# Single-residue changes in a nanobody against an Actinoallomurus SH3 domain-containing protein

The target was an SH3 domain-containing protein from Actinoallomurus, possibly just one domain of it.

Target sequence: MAGSLLTAAPGHASVKPLTVGECNSCSCSHQNLDGRTGYLTATAVVRGGPEGACSYVSNEQNHPYMVYYCYVVNKYGNTWTYGRVSSGGGYIYGWVWDGHLSGDGSNKPCNE

Starting nanobody (VHH), numbered sequentially along the chain: EVQLAESGGGLVEPGGSLRLSCAASGRTSSIVEMGWGRQAPGKQRELVATITSDGNTDYVDSVKGRFTISRDNAKNTVYLQMNSLKPEDTAVYYCNAVYLLLSGIYEGSWGQGTQVTVSS

In silico complex, binder last:
């Protein structure tokens, strides 16, 4: 039985175009540059920096509404969006992994 | 469920000012945030200013210091004071409201839009 030679489909995991802001720590600059909106597509942790080891801010459920400000690429190559999450009648500010965001998060890289 | 009525758009010279208004009606007690987005030709609609029910404001950096959002809670009305207008501010401006559904999910609603044109 010939095994399937599966060539990776080009463009299947869209790469965000062009300029990428990088942040390799939990203390990252952010600015309100985007203004696109979306929601968390899964239960997700909002963090104080753009990686899972960064400080916990909140655990969000029920697909809360989020305003995307800007994104960075962390030292692992993952994209995280900073923004403002509507939660419990108030606002929570922080970083969310783009894999948990509708529309793949922000389209605007943060300035360093 | 929530209806939004915008007014105040128009044609203005660079450096000029306009004030947009948006009145919300219907199930307004569920609104947690109101705001203004804009859509220029060929671009996605993007929020530029928001205000929460408790009065916290937020702006995209390109309008900070020039635009001011405010809310009259008794009238369920938000205003966008736009000063120092530039040609790049030309867009259709849409009122936005974010409200909590009975299911516990947040949802946004947009008005019909009002044209703002800044040209010399």

All structures and binding effects here were computed from models, and none was measured.

## G104I

The predicted effect of G104I on binding was negligible, so the starting design remained the parent. G104, in the binder's CDR3, only grazed target N62, and isoleucine did no more. A branched hydrocarbon usually pays off when it is buried against something, and this position apparently offered little target surface to cover.

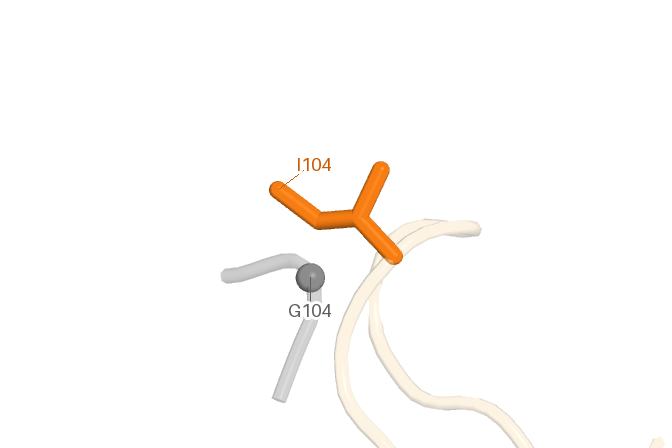
G104I, with the old residue in gray and the new one in orange; target residues, blue in the close-ups, are too distant to appear here. The close-ups each come from a single predicted structure, whose polar contacts are dashed; the text follows the consensus of the predictions, so the two can differ.

## D58Y

D58Y was expected to weaken binding and was dropped. In the parent, this CDR2 aspartate formed a salt bridge with target R84 and hydrogen bonds to target N32 and Y69. With tyrosine, the binder could not be placed reliably on the target. Replacing a short carboxylate with a large neutral ring removed the charge that paired with the arginine, and may also have crowded the site.

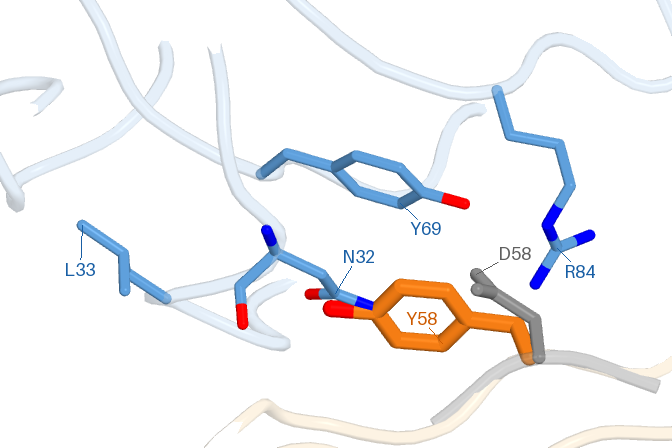
D58Y overlaid on the parent's pose, with target N32, L33, Y69 and R84.

## G108E

The G108E variant was a stronger predicted binder than the parent. The glycine, in CDR3, had made no consistent contact with the target. Glutamate reached two strand residues of the target, hydrogen bonding to T37 and Y65 while also resting against Y65. The chemistry seemed well matched, since a carboxylate can accept bonds from both hydroxyls and the methylenes behind it can lie on a ring. This variant became the parent.

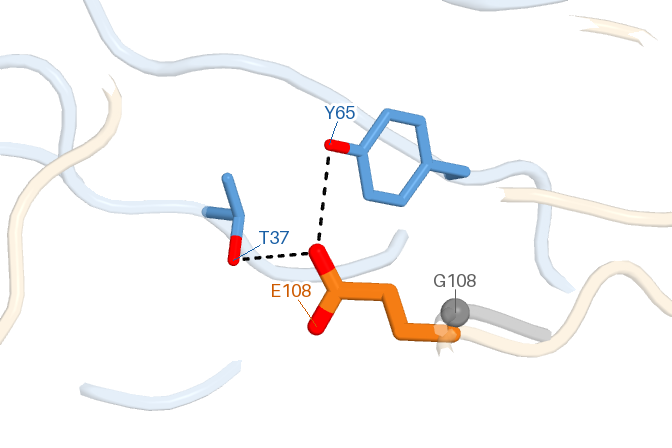
G108E with target T37 and Y65.

## D58S

By prediction, the D58S variant bound far less tightly than the new parent, and it was set aside. In that parent, binder D58 lay against target R84, formed a salt bridge with it and hydrogen bonded to target Y69. The serine variant yielded no trustworthy model of the complex. Serine is small and polar, so crowding was an unlikely cause; the loss of charge and reach was more plausible.

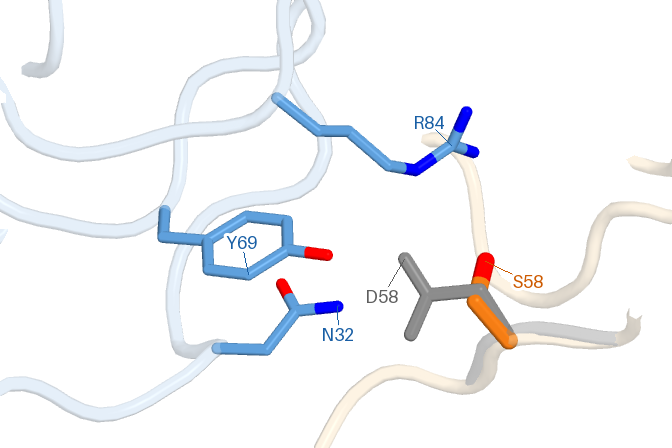
D58S superimposed on the parent's pose, beside target N32, Y69 and R84.

## D58I

With D58I, the target was predicted to be held far more weakly, so the aspartate stayed. Again no dependable binding arrangement emerged. Isoleucine can neither pair with target R84 nor hydrogen bond through its side chain to target Y69. In the parent's orientation, it would presumably have pressed hydrocarbon against polar groups that needed partners.

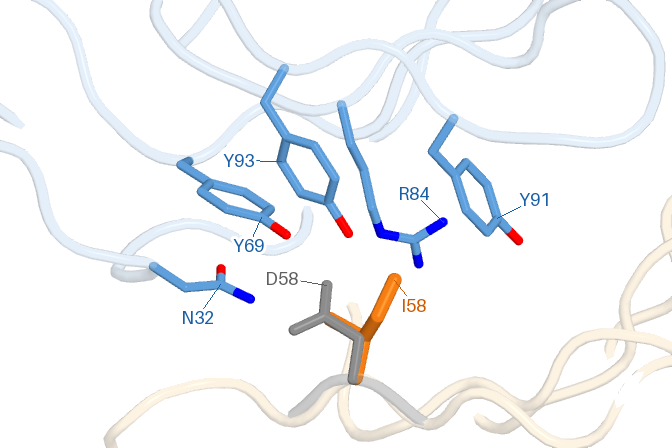
D58I laid onto the parent's pose, among target N32, Y69, R84, Y91 and Y93.

## Y106G

Computed affinity fell sharply after Y106G, and the change was discarded. The binder's CDR3 tyrosine had rested on target Y65 and S86, and without it the position of the binder became uncertain. Glycine took away the side chain that did this packing and also gave the backbone more freedom. Either effect could have contributed.

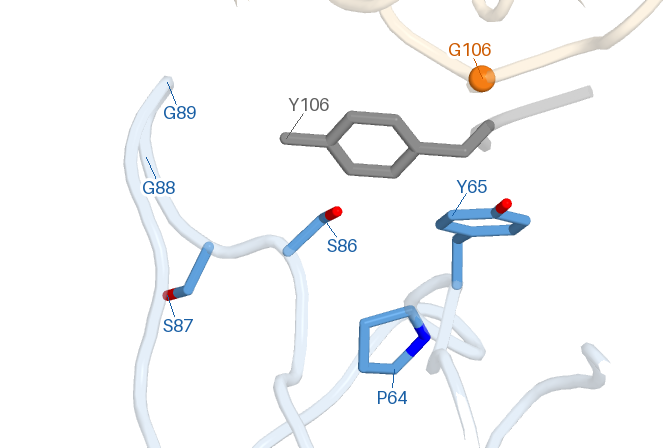
Y106G overlaid on the parent's pose, with target P64, Y65 and S86 through G89.

## G104S

The modelled effect of G104S was a large loss of binding, and glycine was retained. Binder G104 still only brushed target N62, yet the serine variant had no well-defined placement. The contacts did not explain this. A simple need for glycine was also hard to argue, because the bulkier isoleucine had been tolerated here, although in a parent without E108.

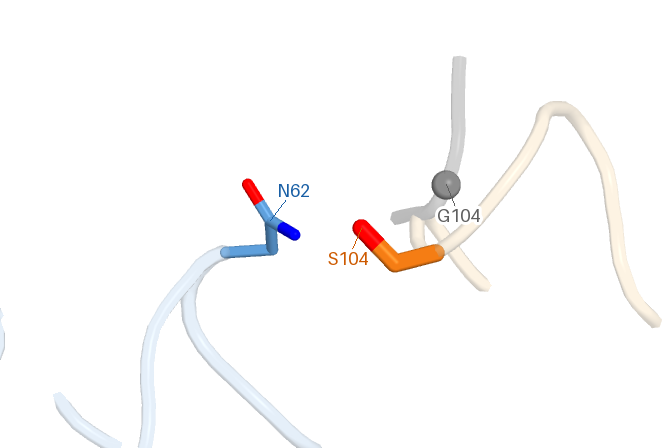
G104S superimposed on the parent's pose, near target N62.

## E108Y

E108Y was expected to leave binding about as it was, so the parent kept its glutamate. The new CDR3 tyrosine still lay against target Y65 but gave up the hydrogen bonds to target T37 and Y65. Elsewhere, binder V60 came into contact with target L33. Packing may have compensated for the lost polar bonds. What glutamate and tyrosine shared, and the original glycine lacked, was a side chain that reached Y65.

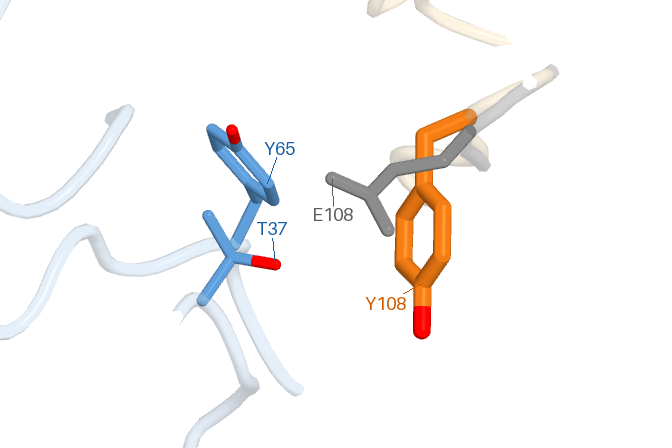
E108Y with target T37 and Y65.

## N96Q

The N96Q variant was modelled as a stronger binder than the parent. Asparagine, at the base of the binder's CDR3, had scarcely reached target Y65. Glutamine carries the same amide one methylene farther out, and that extra length probably allowed the hydrogen bond it now made to Y65. Binder V60 also gained contact with target L33, though it had done so in E108Y without a net benefit. N96Q joined G108E in the parent.

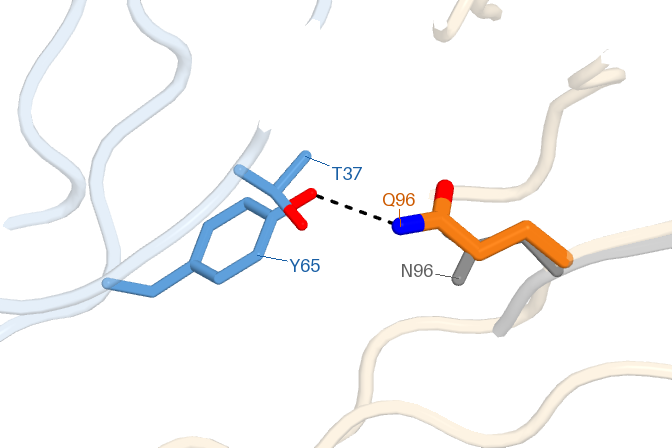
N96Q with target T37 and Y65.

## Y106P

The Y106P variant bound about as tightly as the parent in the prediction, and it was not carried forward. In this parent, binder Y106 lay on target Y65 and S86 and hydrogen bonded to the backbone of target G89. Proline lost that bond but preserved the packing. Set beside the glycine result, this suggested that covering Y65 and S86 mattered more than the hydroxyl, though proline's stiffness may also have helped.

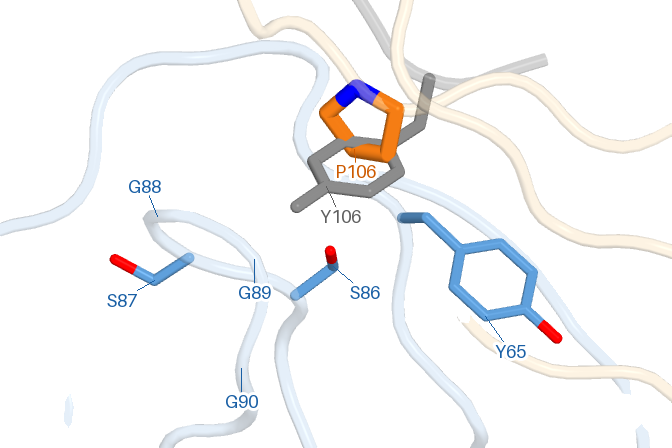
Y106P with target Y65 and S86 through G90.

## Y59F

With Y59F, the target was predicted to be held about equally tightly, and the parent was unchanged. This CDR2 residue hydrogen bonded to target N32 through its own backbone, and phenylalanine did the same. The change removed only the ring hydroxyl, which played no part in that bond.

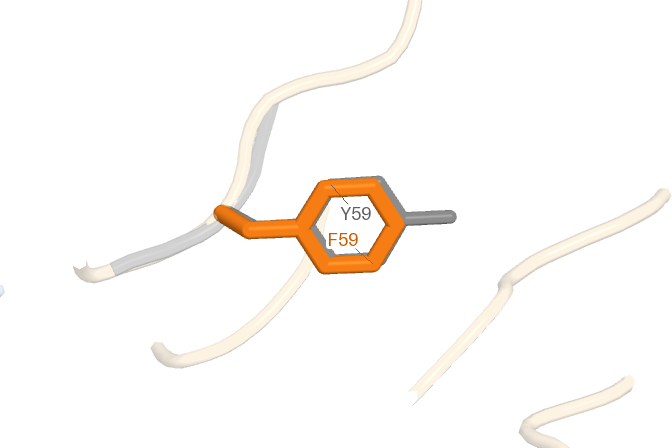
Y59F, with no target residue near enough to be drawn.

## L100R

Predicted affinity was essentially maintained after L100R, and leucine stayed. Neither residue made a persistent target contact from this CDR3 position. Exchanging a hydrophobic side chain for a long, charged one is chemically drastic, so the indifference was consistent with a position outside the interface.

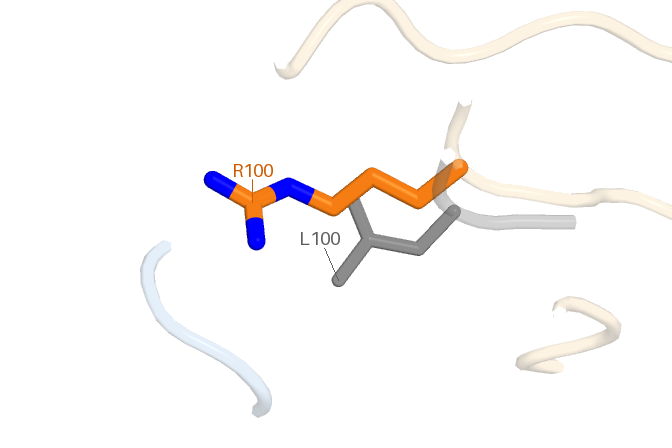
L100R, with no target residue within drawing distance.

## T50R

The computed effect of T50R was a steep reduction in binding, and the change was rejected. T50, in the binder's CDR2, had hydrogen bonded to target R84, whereas the arginine variant could not be positioned with any confidence. The change would have put a long, positive side chain beside the arginine that binder E33 and D58 already engaged. Crowding and charge repulsion were both plausible penalties.

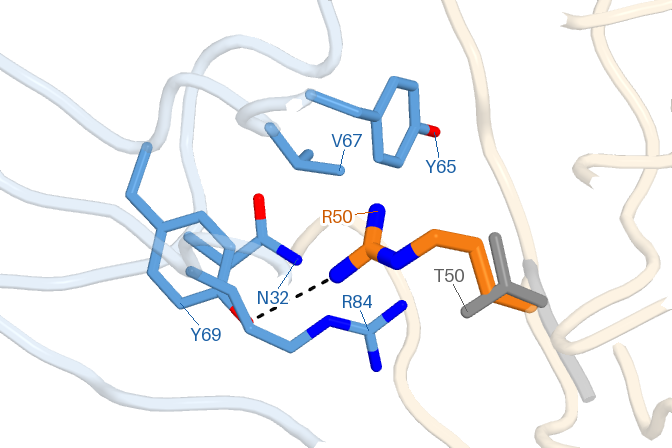
T50R with target N32, Y65, V67, Y69 and R84.

## D58H

D58H was expected to weaken binding greatly and was not kept. The parent's aspartate bonded to target N32 and Y69 and paired with target R84, while histidine gave no convincing complex. An imidazole can form hydrogen bonds but offers no negative charge. With tyrosine, serine and isoleucine also disfavored, the simplest reading was that this site depended on a compact carboxylate.

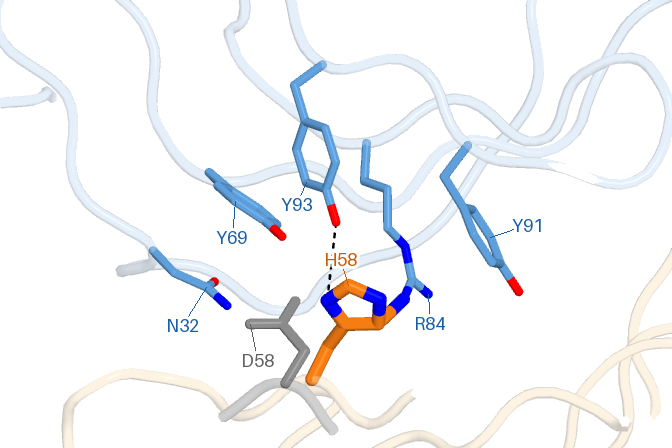
D58H with target N32, Y69, R84, Y91 and Y93.

## Y106W

The Y106W variant was a stronger predicted binder than the parent. Tryptophan kept the contacts with target Y65 and S86 and spread onto target G89, G90 and Y91, while the hydrogen bond to the target backbone moved from G89 to G88. Glycines leave their backbone exposed, which probably suited a broad, flat indole with its own hydrogen bond donor.

The interface also adjusted elsewhere: binder Q44, in the framework, settled against target R36, and binder T52 lost contact with target Y91. Y106W was carried forward with G108E and N96Q.

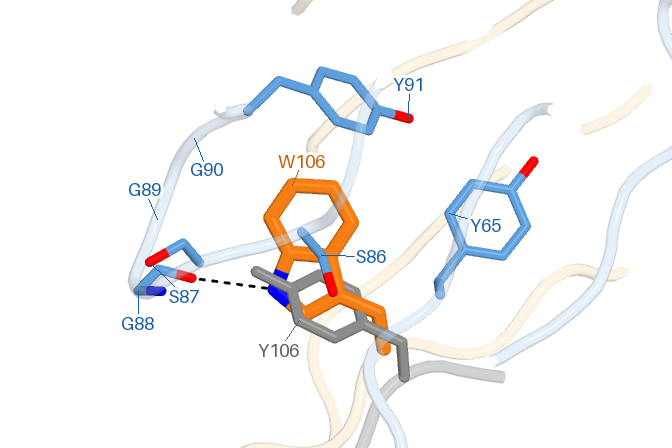
Y106W with target Y65 and S86 through Y91.

## T50Y

In the prediction, the T50Y variant bound far less tightly than the parent, so threonine was retained. Locally the tyrosine looked productive: it kept a hydrogen bond to target R84, leaned on that residue and added a bond to target Y69. Binder T52 also regained target Y91, and binder W106 touched target P64.

However, binder D58 lost its hydrogen bond to target N32, and binder E33 and Q44 lost their packing against target Y91 and R36, respectively. The large ring seemed to make its contacts at the expense of existing ones. Together with T50R, this pointed to limited room beside R84.

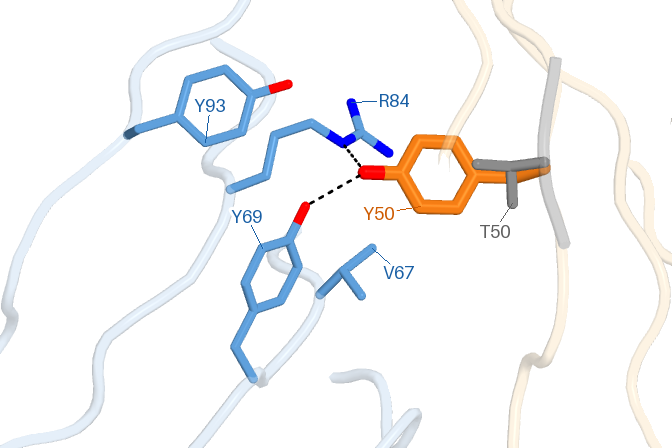
T50Y with target V67, Y69, R84 and Y93.

## Y59Q

With Y59Q, the target was expected to be held much more weakly, and tyrosine stayed. The bond from the binder's backbone to target N32 survived. The losses appeared at binder W106, which no longer bonded to target G88 or covered G89 and G90, although binder T52 recovered its contact with target Y91. Since phenylalanine had been tolerated in an earlier parent, the ring at 59 may have supported the binder's own structure. The local contacts did not show how the effect reached CDR3.

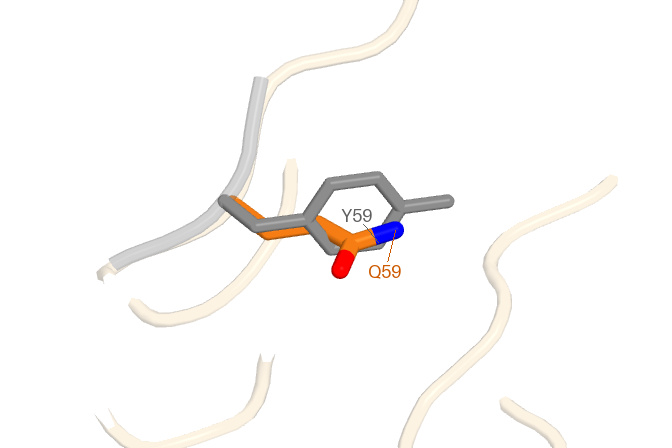
Y59Q, with no target residue close enough to be shown.

## E33W

Modelled affinity dropped steeply after E33W, and the parent was retained. This CDR1 glutamate had formed a salt bridge with target R84, and it both hydrogen bonded to and lay against target Y91. The tryptophan variant gave no reliable bound structure. Losing the charge and adding a bulky ring were both likely costs, and a single substitution could not separate them.

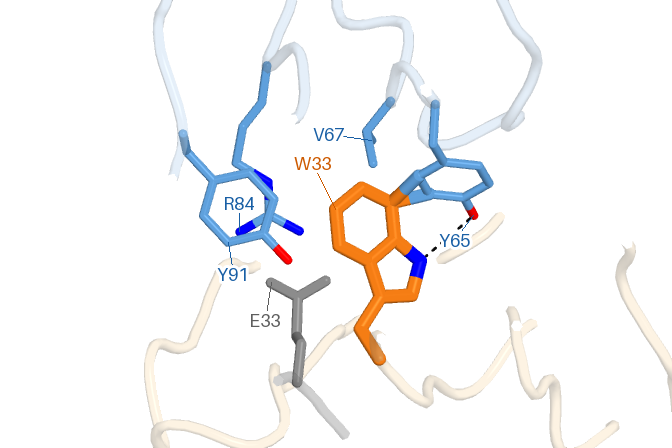
E33W with target Y65, V67, R84 and Y91.

## The design with N96Q, Y106W and G108E

The best design combined N96Q, Y106W and G108E, all in CDR3. It was predicted to bind far better than the starting nanobody, with moderate confidence in the modelled interface.

Final sequence: EVQLAESGGGLVEPGGSLRLSCAASGRTSSIVEMGWGRQAPGKQRELVATITSDGNTDYVDSVKGRFTISRDNAKNTVYLQMNSLKPEDTAVYYCQAVYLLLSGIWEESWGQGTQVTVSS

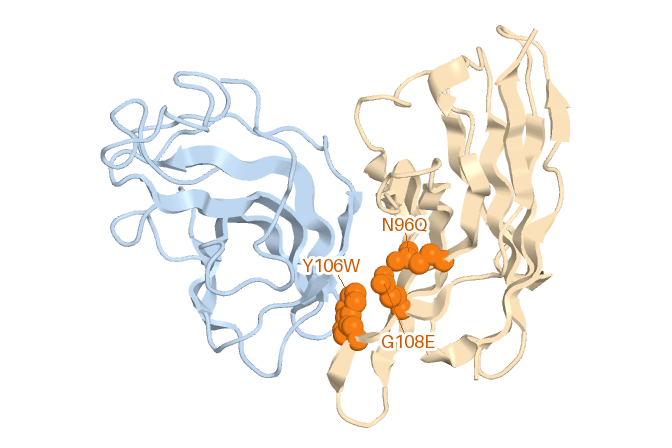
The final complex, with the target in pale blue, the binder in pale orange and the side chains changed from the start as orange spheres.

## What the predictions favored against this target

The predictions favored a compact, acidic setting for target R84: carboxylates at binder E33 and D58, with a small polar residue at T50. Every replacement tried at these positions lowered predicted binding, even one that added local contacts.

They also favored CDR3 side chains that reached target Y65 and its surroundings. Glutamine suited binder position 96, and glutamate or tyrosine served about equally at 108. At 106, tyrosine or proline covered target Y65 and S86, while tryptophan, which extended over the glycine-rich loop, did best.

Binder L47, Y59 and D61 supplied backbone hydrogen bonds, the first to target G35 and the others to target N32. Of these only 59 was varied, and an aromatic ring appeared preferable there. The other contacting binder residues, Q44, E46, V60 and V98, went untested, and arginine at 100 brought no gain.

The changes to avoid, on these predictions, were loss of the acid at binder 33 or 58, bulk at 50, loss of the ring at 59, glycine at 106 and, for reasons that remained unclear, serine at 104.